The target is SufU, a zinc-dependent sulfurtransferase. Its site is largely helical, with nonpolar side chains such as isoleucine and phenylalanine set among charged ones. The binder is a 67-residue miniprotein. All structures and binding effects here are computed, not measured, and may be mistaken.

Target sequence: MSDLRELYQEVIFDHNRHPRNFGKLINANHHAEGFNPLCGDSLDLYLIIDNDRITDIKFEGQGCAISTASASLMTEVLKGKTLTEAEQLFEGFHQMVTTGQQPSFDIGKLSVLAGVSEFPARVKCASLSWHTLHAALNNSNQPVTTE

Starting binder: QRNYTPEEREIVDILERWARSEEMTPPEDLAAYLRDPENRRFMIRLLRDPGNEVLALAGIDALRAAQ

Structure prediction before any mutation:
């Protein structure tokens, strides 16, 4: 049986080197900017929301490898989800990276970031995209910090 | 897995200590080590070894900073 950690590392390397959904999204109806003041990481998140469903999602930014991989994974799992499903995924992700406890439901490829709980100082890097998502769902133009 | 040279062990120790710290900028001593091509090759092998994915991502940032 292959080591699960080895598989996780391959997924994370792929999402860092080939981020999914990278770029601006023409005709986005929701947008927010997120900023990590500790390291200067920044993220723009663009969504098309139609009938409470995220029909398209893209991001741009300057970030560390952790924040880039996390944003890539987030956009991949959220595309096609309802806003209720997106919030459930956020809560599950937050539980996993802060406590190490897996949620009781399947969070898909987000599970590859479970090791973040062992590095509490890096939780902010992994969470930047998710806090930016929350701001974008409220259609805020103010930058969101991970502080 | 534990047959690191003294230099390789120091690189691993610095990387892990930095990854657990609140400092986001790779330490200068780590960057100095990674300017040596042999140490960069060691880091690349280390990043593909089964382990914590956060250390792998931190190592990528350290390699990028050493350029």
């Amino acid at each position: 049986m292959s080591d699960l950690r080895e598989l996780y590392q391959e997924v994370i390397f792929d999402h860092n080197r080939h981020p999914r959904n990278f770029g601006k999204l023409i005709n986005a109806n929701h947008h927010a900017e997120g900023f990590n003041p500790l390291c200067g990481d920044s993220l723009d998140l663009y969504l098309i929301i139609d009938n409470d469903r995220i029909t398209d999602i893209k991001f741009e930014g300057q970030g560390c490898a952790i924040s880039t991989a996390s944003a890539s994974l987030m956009t991949e799992v959220l595309k096609g989800k309802t806003l209720t499903e997106a919030e459930q995924l956020f809560e599950g992700f937050h539980q996993m990276v802060t406590t190490g406890q897996q949620p009781s439901f399947d969070i898909g490829k987000l599970s590859v970031l479970a090791g973040v709980s062992e590095f509490p100082a890096r939780v902010k890097c992994a969470s930047l995209s998710w806090h930016t998502l929350h701001a974008a769902l409220n259609n805020s133009n103010q930058p969101v910090t991970t502080e | 897995q534990r047959n690191y040279t003294p230099e390789e062990r120091e690189i691993v120790d610095i990387l892990e200590r930095w990854a657990r710290s609140e400092e986001m900028t790779p330490p200068e001593d780590l960057a100095a080590y990674l300017r040596d091509p042999e140490n960069r090759r060691f880091m690349i092998r280390l990043l593909r070894d089964p382990g914590n994915e956060v250390l792998a991502l931190a190592g990528i940032d350290a390699l990028r900073a050493a350029q």

Initially, the binder's fourth helix lies against target Ile12, Phe13, Ala65, Ile66 and Phe119, while the end of its first helix and the following loop meet target Arg122. Each step makes two replacements in the binder and is compared with the current lead, the best design so far.

The first step, p.Gly51Tyr with p.Asn52His, is expected to hurt. Both lie in the loop before helix 4, where Gly51 grazes target Arg5 and Gln9, and Asn52 hydrogen-bonds to target Glu118 and the Gly115 backbone. The variant cannot be placed reliably, perhaps because rings suit this turn poorly. The starting design stays.

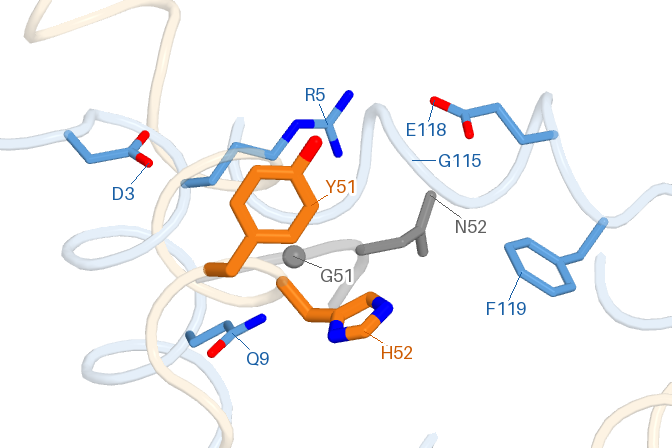
Binder p.Asn52His and p.Gly51Tyr, overlaid on the earlier pose near target Arg5, Gln9, Gly115 and Glu118, with old side chains gray, new ones orange and target residues blue. In every panel, a dashed line is a polar contact in that particular model; only those that persist from model to model count as bonds in the text.

Combining p.Met43Leu with p.Gly51Ala gives a predicted loss and is dropped. Met43, in helix 3, has no lasting target contact, and the variant's pose is uncertain. Both replacements of Gly51 accompany losses, so the loop may need glycine's flexibility, although neither is tested alone.

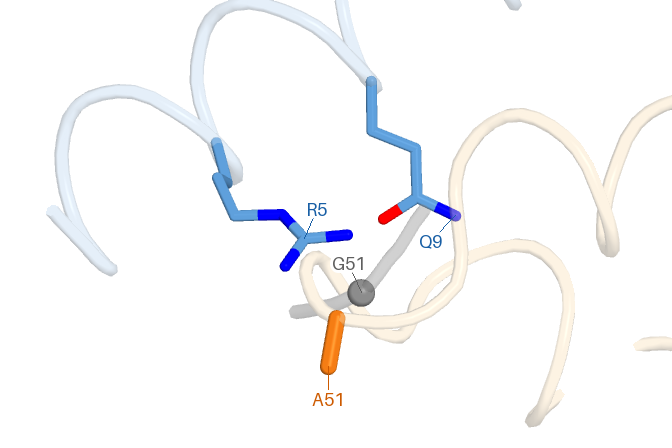
Binder p.Gly51Ala beside target Arg5 and Gln9.

With p.Ser21Ala and p.Val54Pro, predicted affinity is lower. Loop residue Ser21 only brushes the target, but Val54 in helix 4 rests on target Val116, Phe119 and Arg122. No dependable pose emerges. Proline may distort the backbone here, and neither replacement is kept.

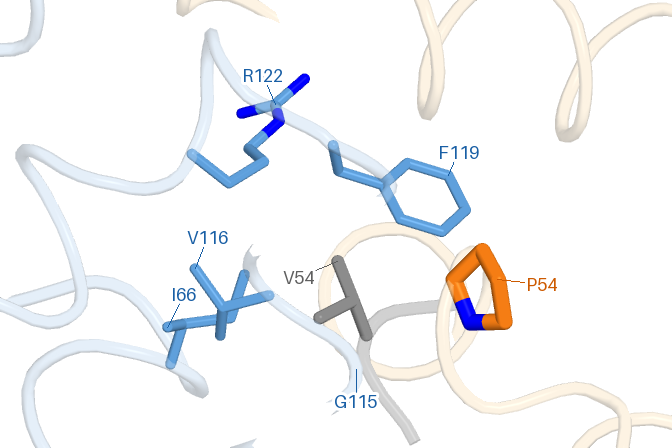
Binder p.Val54Pro, overlaid on the earlier pose near target Val116, Phe119 and Arg122.

The pair p.Pro50Leu and p.Leu55Ala is expected to hurt and is set aside. Pro50 ends helix 3, skimming target Glu6 and Gln9, while Leu55 in helix 4 leans on target Phe119. The new arrangement is unresolved, but shortening Leu55 plausibly uncovers part of that ring.

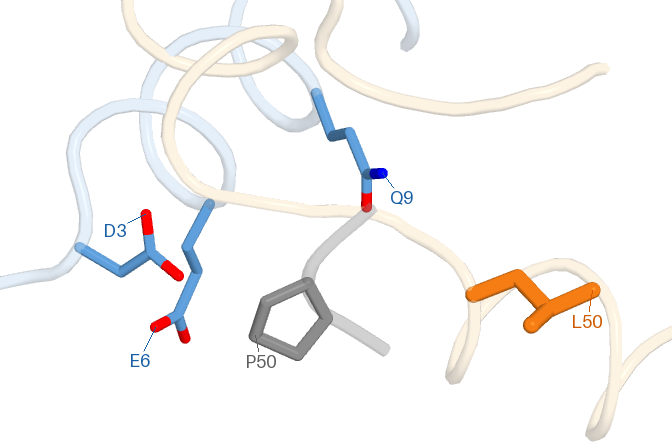
Binder p.Pro50Leu, overlaid on the earlier pose near target Glu6 and Gln9.

Next, p.Pro50Ala with p.Val54Ala brings a large predicted gain. The backbone of Ala50 hydrogen-bonds to target Gln9, which Pro50 hardly reached. Ala54 still meets target Val116 and Phe119 but gives up Arg122. Alanine favors helices, and its small size may let helix 4 sit closer. The pair shares the credit, and this design becomes the current lead.

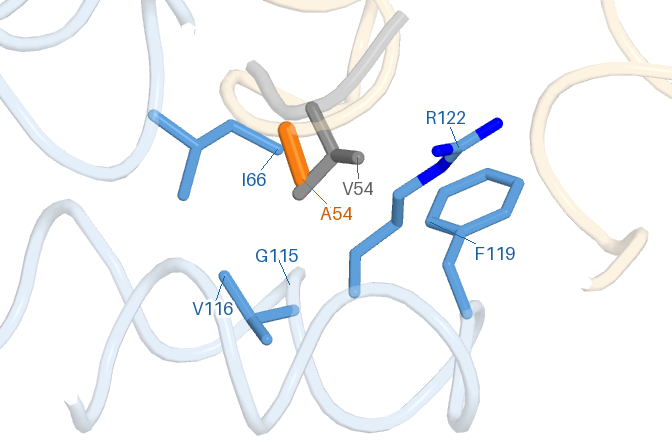
Binder p.Val54Ala among target Val116, Phe119 and Arg122.

Adding p.Trp18Tyr and p.Glu53Pro lowers predicted affinity, so the current lead stands. Position 18 in helix 1 keeps its backbone hydrogen bond to target Arg122. At the start of helix 4, Pro53 retains Glu53's contact with target Ile12 but loses Tyr8, while binder Met24 gains target Cys64. These modest shifts do not clearly explain the loss.

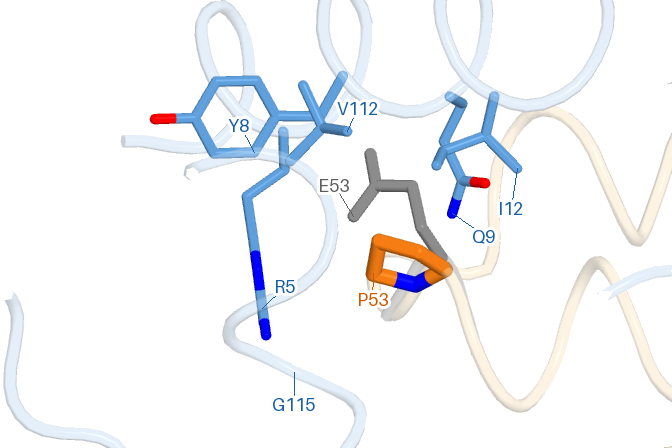
Binder p.Glu53Pro near target Tyr8 and Ile12.

Making p.Arg48Phe and p.Ala54Tyr produces a large predicted loss, and both are discarded. In the current lead, the backbone of Arg48 in helix 3 bonds to target Gln9, and Ala54 fits against target Val116 and Phe119. The variant has no trustworthy pose; tyrosine probably overfills the space that alanine occupies.

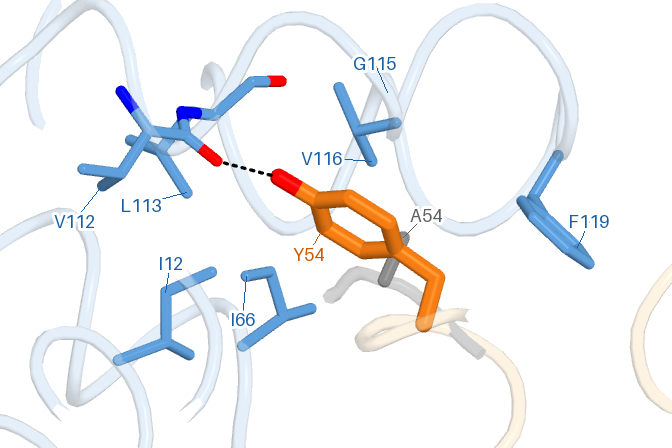
Binder p.Ala54Tyr near target Val116 and Phe119.

Together, p.Glu22Ile and p.Leu57Tyr are expected to hurt badly. Loop residue Glu22 is peripheral, whereas Leu57 in helix 4 nestles among target Ile12, Asn16, Ala65, Ile66 and Ala69. The complex becomes uncertain, possibly because a rigid ring fits there less well than leucine. Neither is retained.

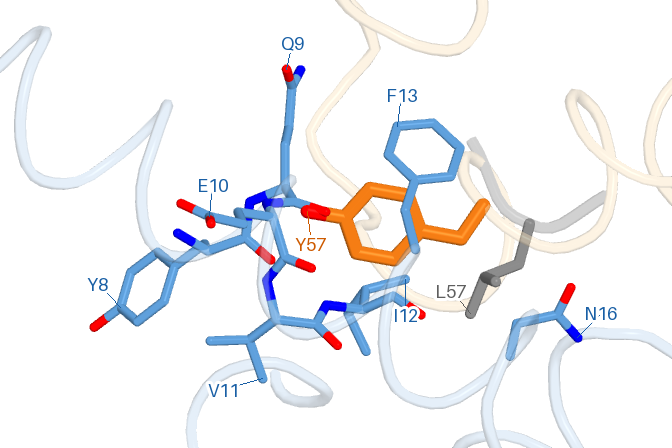
Binder p.Leu57Tyr, overlaid on the earlier pose near target Ile12, Phe13 and Asn16.

Predicted affinity is much lower with p.Arg20Thr and p.Asn52Lys, which are also left behind. Arg20 in helix 1 and Asn52 both touch target Phe119, and they hydrogen-bond to the target backbone at Glu118 and Gly115, respectively. No reliable pose remains. Threonine lacks arginine's reach, and lysine differs from asparagine in length and charge.

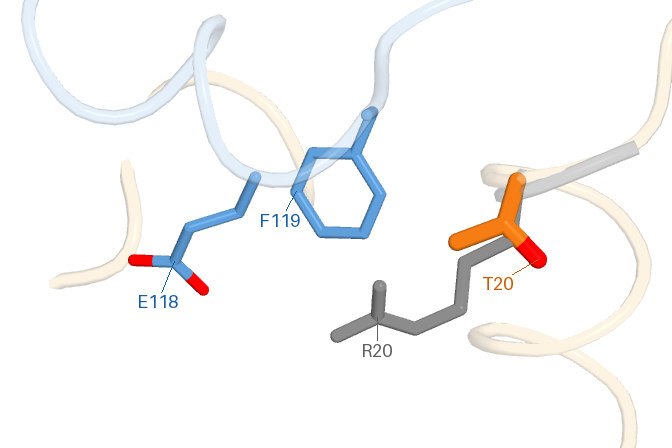
Binder p.Arg20Thr beside target Glu118 and Phe119.

The replacements p.Trp18Tyr and p.Ala58Ile yield a predicted gain, and both enter the current lead. Tyr18 preserves the backbone bond to target Arg122. Ala58 in helix 4 had no steady partner, but Ile58 reaches target Ile66, Phe119 and Arg122, apparently filling a gap. Binder Leu57 leaves target Ile12, while binder Arg40 forms a salt bridge with target Asp3 and binder Ile44 meets target Asp3 and Leu7. Ile58 is the likelier contributor, though it is not isolated.

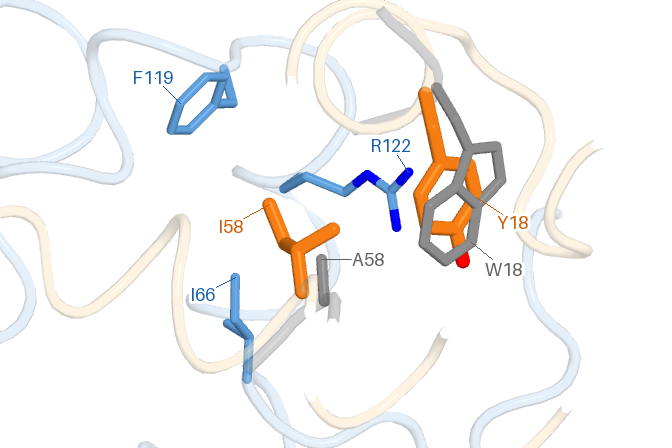
Binder p.Ala58Ile and p.Trp18Tyr with target Ile66, Phe119 and Arg122.

Introducing p.Ser21Asp with p.Ile58His is expected to hurt greatly, and the current lead is unchanged. Ser21 lies at the fringe, near target Ala121 and Arg122. The variant's placement is unclear, but a polar histidine ring seems a poor substitute for isoleucine against target Ile66 and Phe119.

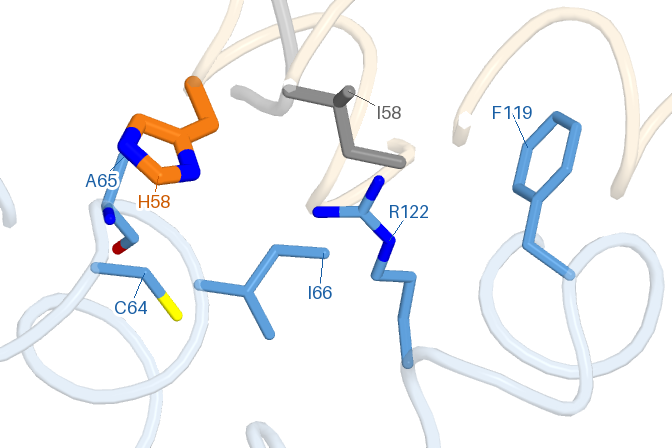
Binder p.Ile58His, overlaid on the earlier pose near target Ile66, Phe119 and Arg122.

For p.Arg40Ile with p.Glu53Leu, the result is a predicted loss. Leu53 extends beyond target Ile12 to Tyr8, Val11 and Val112. However, Ile40 cannot form the salt bridge to target Asp3, and its helix 3 neighbors Ile44 and Leu47 lose target Leu7. Loosening that helix may outweigh the added nonpolar contact. The pair is dropped.

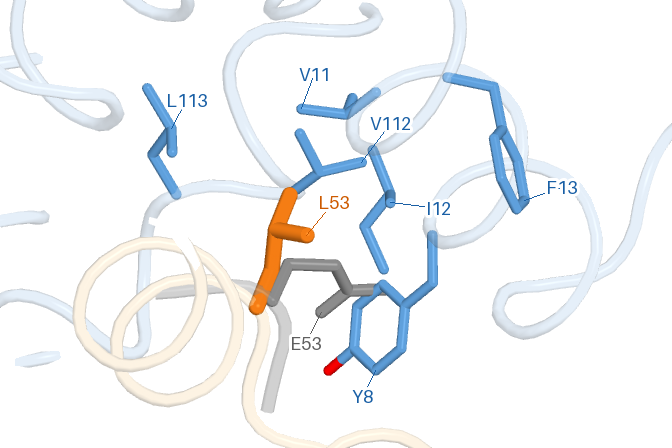
Binder p.Glu53Leu among target Tyr8, Val11, Ile12 and Val112.

A large predicted loss follows p.Glu22Met and p.Arg48Leu, so neither is adopted. Glu22 scarcely meets the target, but Arg48 now forms a salt bridge with target Glu6. The variant lacks a convincing pose, and removing that charge pairing is a plausible cause.

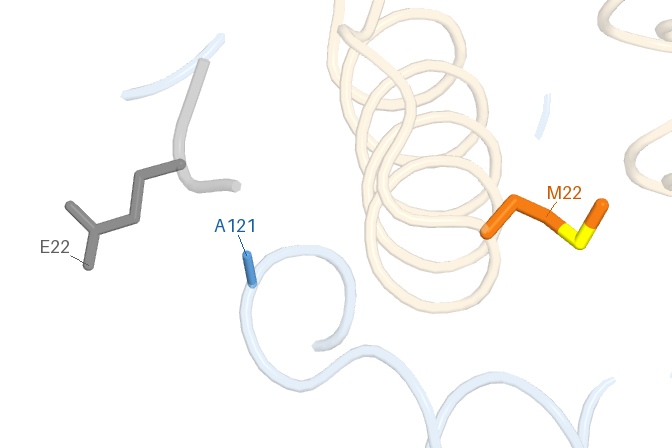
Binder p.Glu22Met, overlaid on the earlier pose near target Ala121.

With p.Ile44Leu and p.Glu53Pro, predicted affinity is essentially unchanged. Leu44 keeps target Asp3 and Leu7 and adds Leu4, Pro53 stays on target Ile12, and binder Leu57 loses target Ala69. The interface seems to tolerate these exchanges, but the current lead remains.

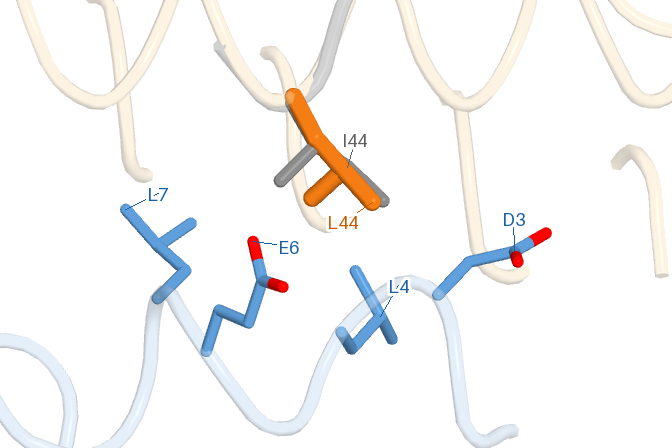
Binder p.Ile44Leu near target Asp3, Leu4 and Leu7.

Installing p.Arg20Trp and p.Ile58Trp is expected to hurt severely. Both original residues touch target Phe119, and two bulky indole rings may crowd it. No firm pose is available to confirm this, and the variant is discarded.

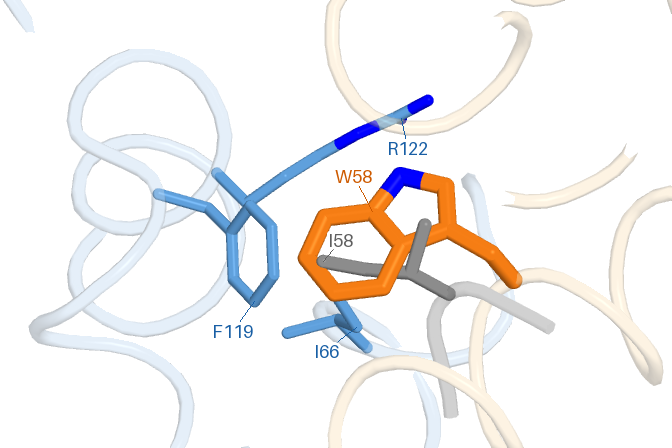
Binder p.Ile58Trp near target Ile66, Phe119 and Arg122.

Pairing p.Arg20Trp with p.Met24Gln likewise leaves predicted affinity far lower and is not pursued. Loop residue Met24 lies against target Cys39 and Arg122, where glutamine would be more polar. The pose is again uncertain. Trp20 is common to both losses, although either partner could also be responsible.

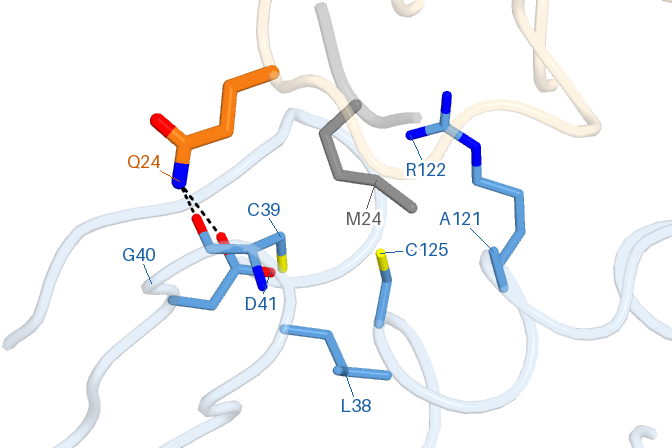
Binder p.Met24Gln near target Cys39, Arg122 and Cys125.

The step p.Asn52Met with p.Glu53Leu gives a large predicted loss and is dropped. Met52 touches target Glu118 and Phe119 but gives up asparagine's hydrogen bond to Glu118 and its contact with Gly115. Leu53 again spreads onto target Tyr8, Val11 and Val112. Binder Arg40 and Ile44 lose their contacts even though neither is replaced, suggesting that Leu53 shifts helix 3 in both variants containing it.

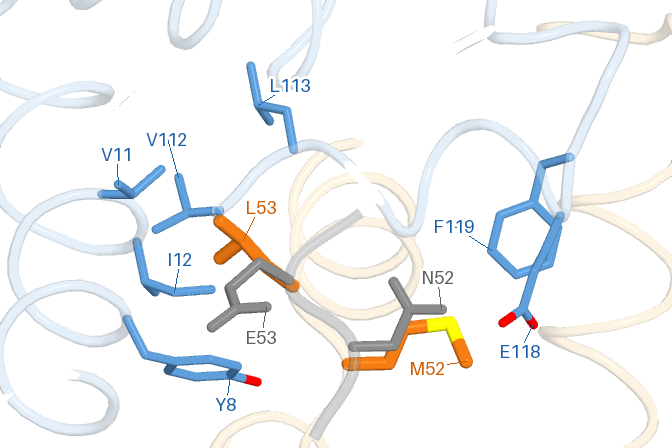
Binder p.Glu53Leu and p.Asn52Met near target Tyr8, Ile12, Val112, Glu118 and Phe119.

Predicted affinity is higher with p.Tyr33Leu and p.Glu53Pro, and both join the current lead. Position 33 in helix 2 has no stable target contact before or after. Pro53 adds target Phe13 to Ile12, and proline often suits the start of a helix. Yet Pro53 earlier accompanied a loss and a neutral result, so its value may depend on context, or Leu33 may help through the binder's fold.

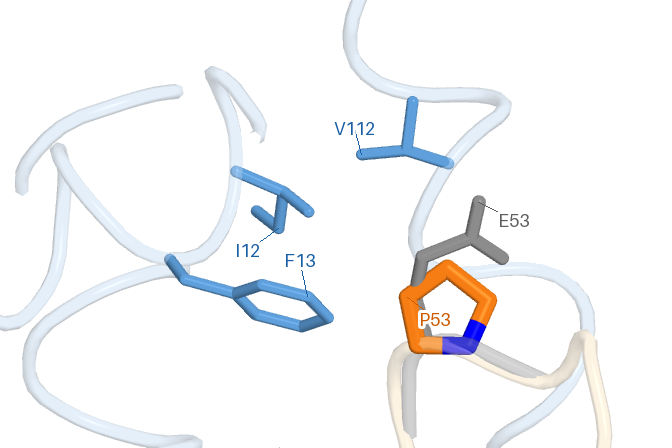
Binder p.Glu53Pro beside target Ile12 and Phe13.

The combination p.Arg20Tyr and p.Leu57Trp is expected to hurt. Tyr20 stays on target Phe119 and bonds to Glu118, but loses the bond to its backbone. Trp57 trades target Phe13 and Asn16 for Ile12, Val112 and Leu113. Binder Arg48 and Ile60 gain contacts, but the Arg40 salt bridge disappears, and binder Ile44 and Leu47 leave target Leu7. The larger rings may displace helix 3, and neither is kept.

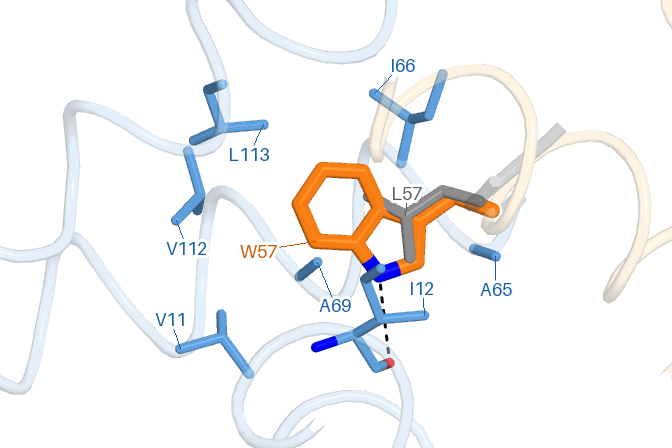
Binder p.Leu57Trp among target Ile12, Ala65, Ile66, Val112 and Leu113.

The best design overall carries p.Trp18Tyr, p.Tyr33Leu, p.Pro50Ala, p.Glu53Pro, p.Val54Ala and p.Ala58Ile. Its predicted affinity is far higher than that of the starting design, and its interface is modelled with confidence.

Final binder: QRNYTPEEREIVDILERYARSEEMTPPEDLAALLRDPENRRFMIRLLRDAGNPALALIGIDALRAAQ

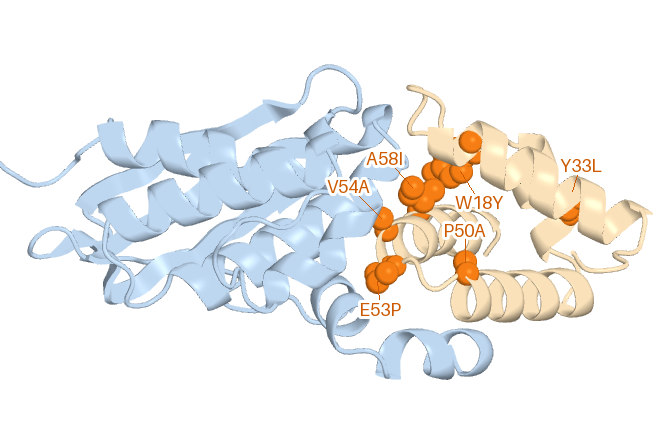
The whole final complex, with the target pale blue, the binder pale orange and side chains that differ from the start as orange spheres.

For this target, the predictions favor a binder whose fourth helix presents nonpolar side chains of carefully matched size: alanine at 54 against target Val116 and Phe119, leucine at 57 against Ala65, Ile66 and Ala69, and isoleucine at 58 against Ile66, Phe119 and Arg122. Binder Leu55 also covers target Phe119, and Pro53 is accommodated beside target Ile12 and Phe13.

Around this core, the predictions favor keeping binder Arg20 and Asn52 for hydrogen bonds to the target backbone, Gly51 in the turn, and Met24 against target Cys39 and Arg122. Helix 3 supplies arginines at 40 and 48 for target Asp3 and Glu6, with an aliphatic residue at 44 for Leu7. They disfavor aromatic rings at binder positions 20, 54, 57 and 58, removal of those helix 3 charges, and added bulk, such as leucine at 53, that gains local contact while helix 3 loses its hold. Because every replacement is tested with a partner, these single-position preferences remain inferences.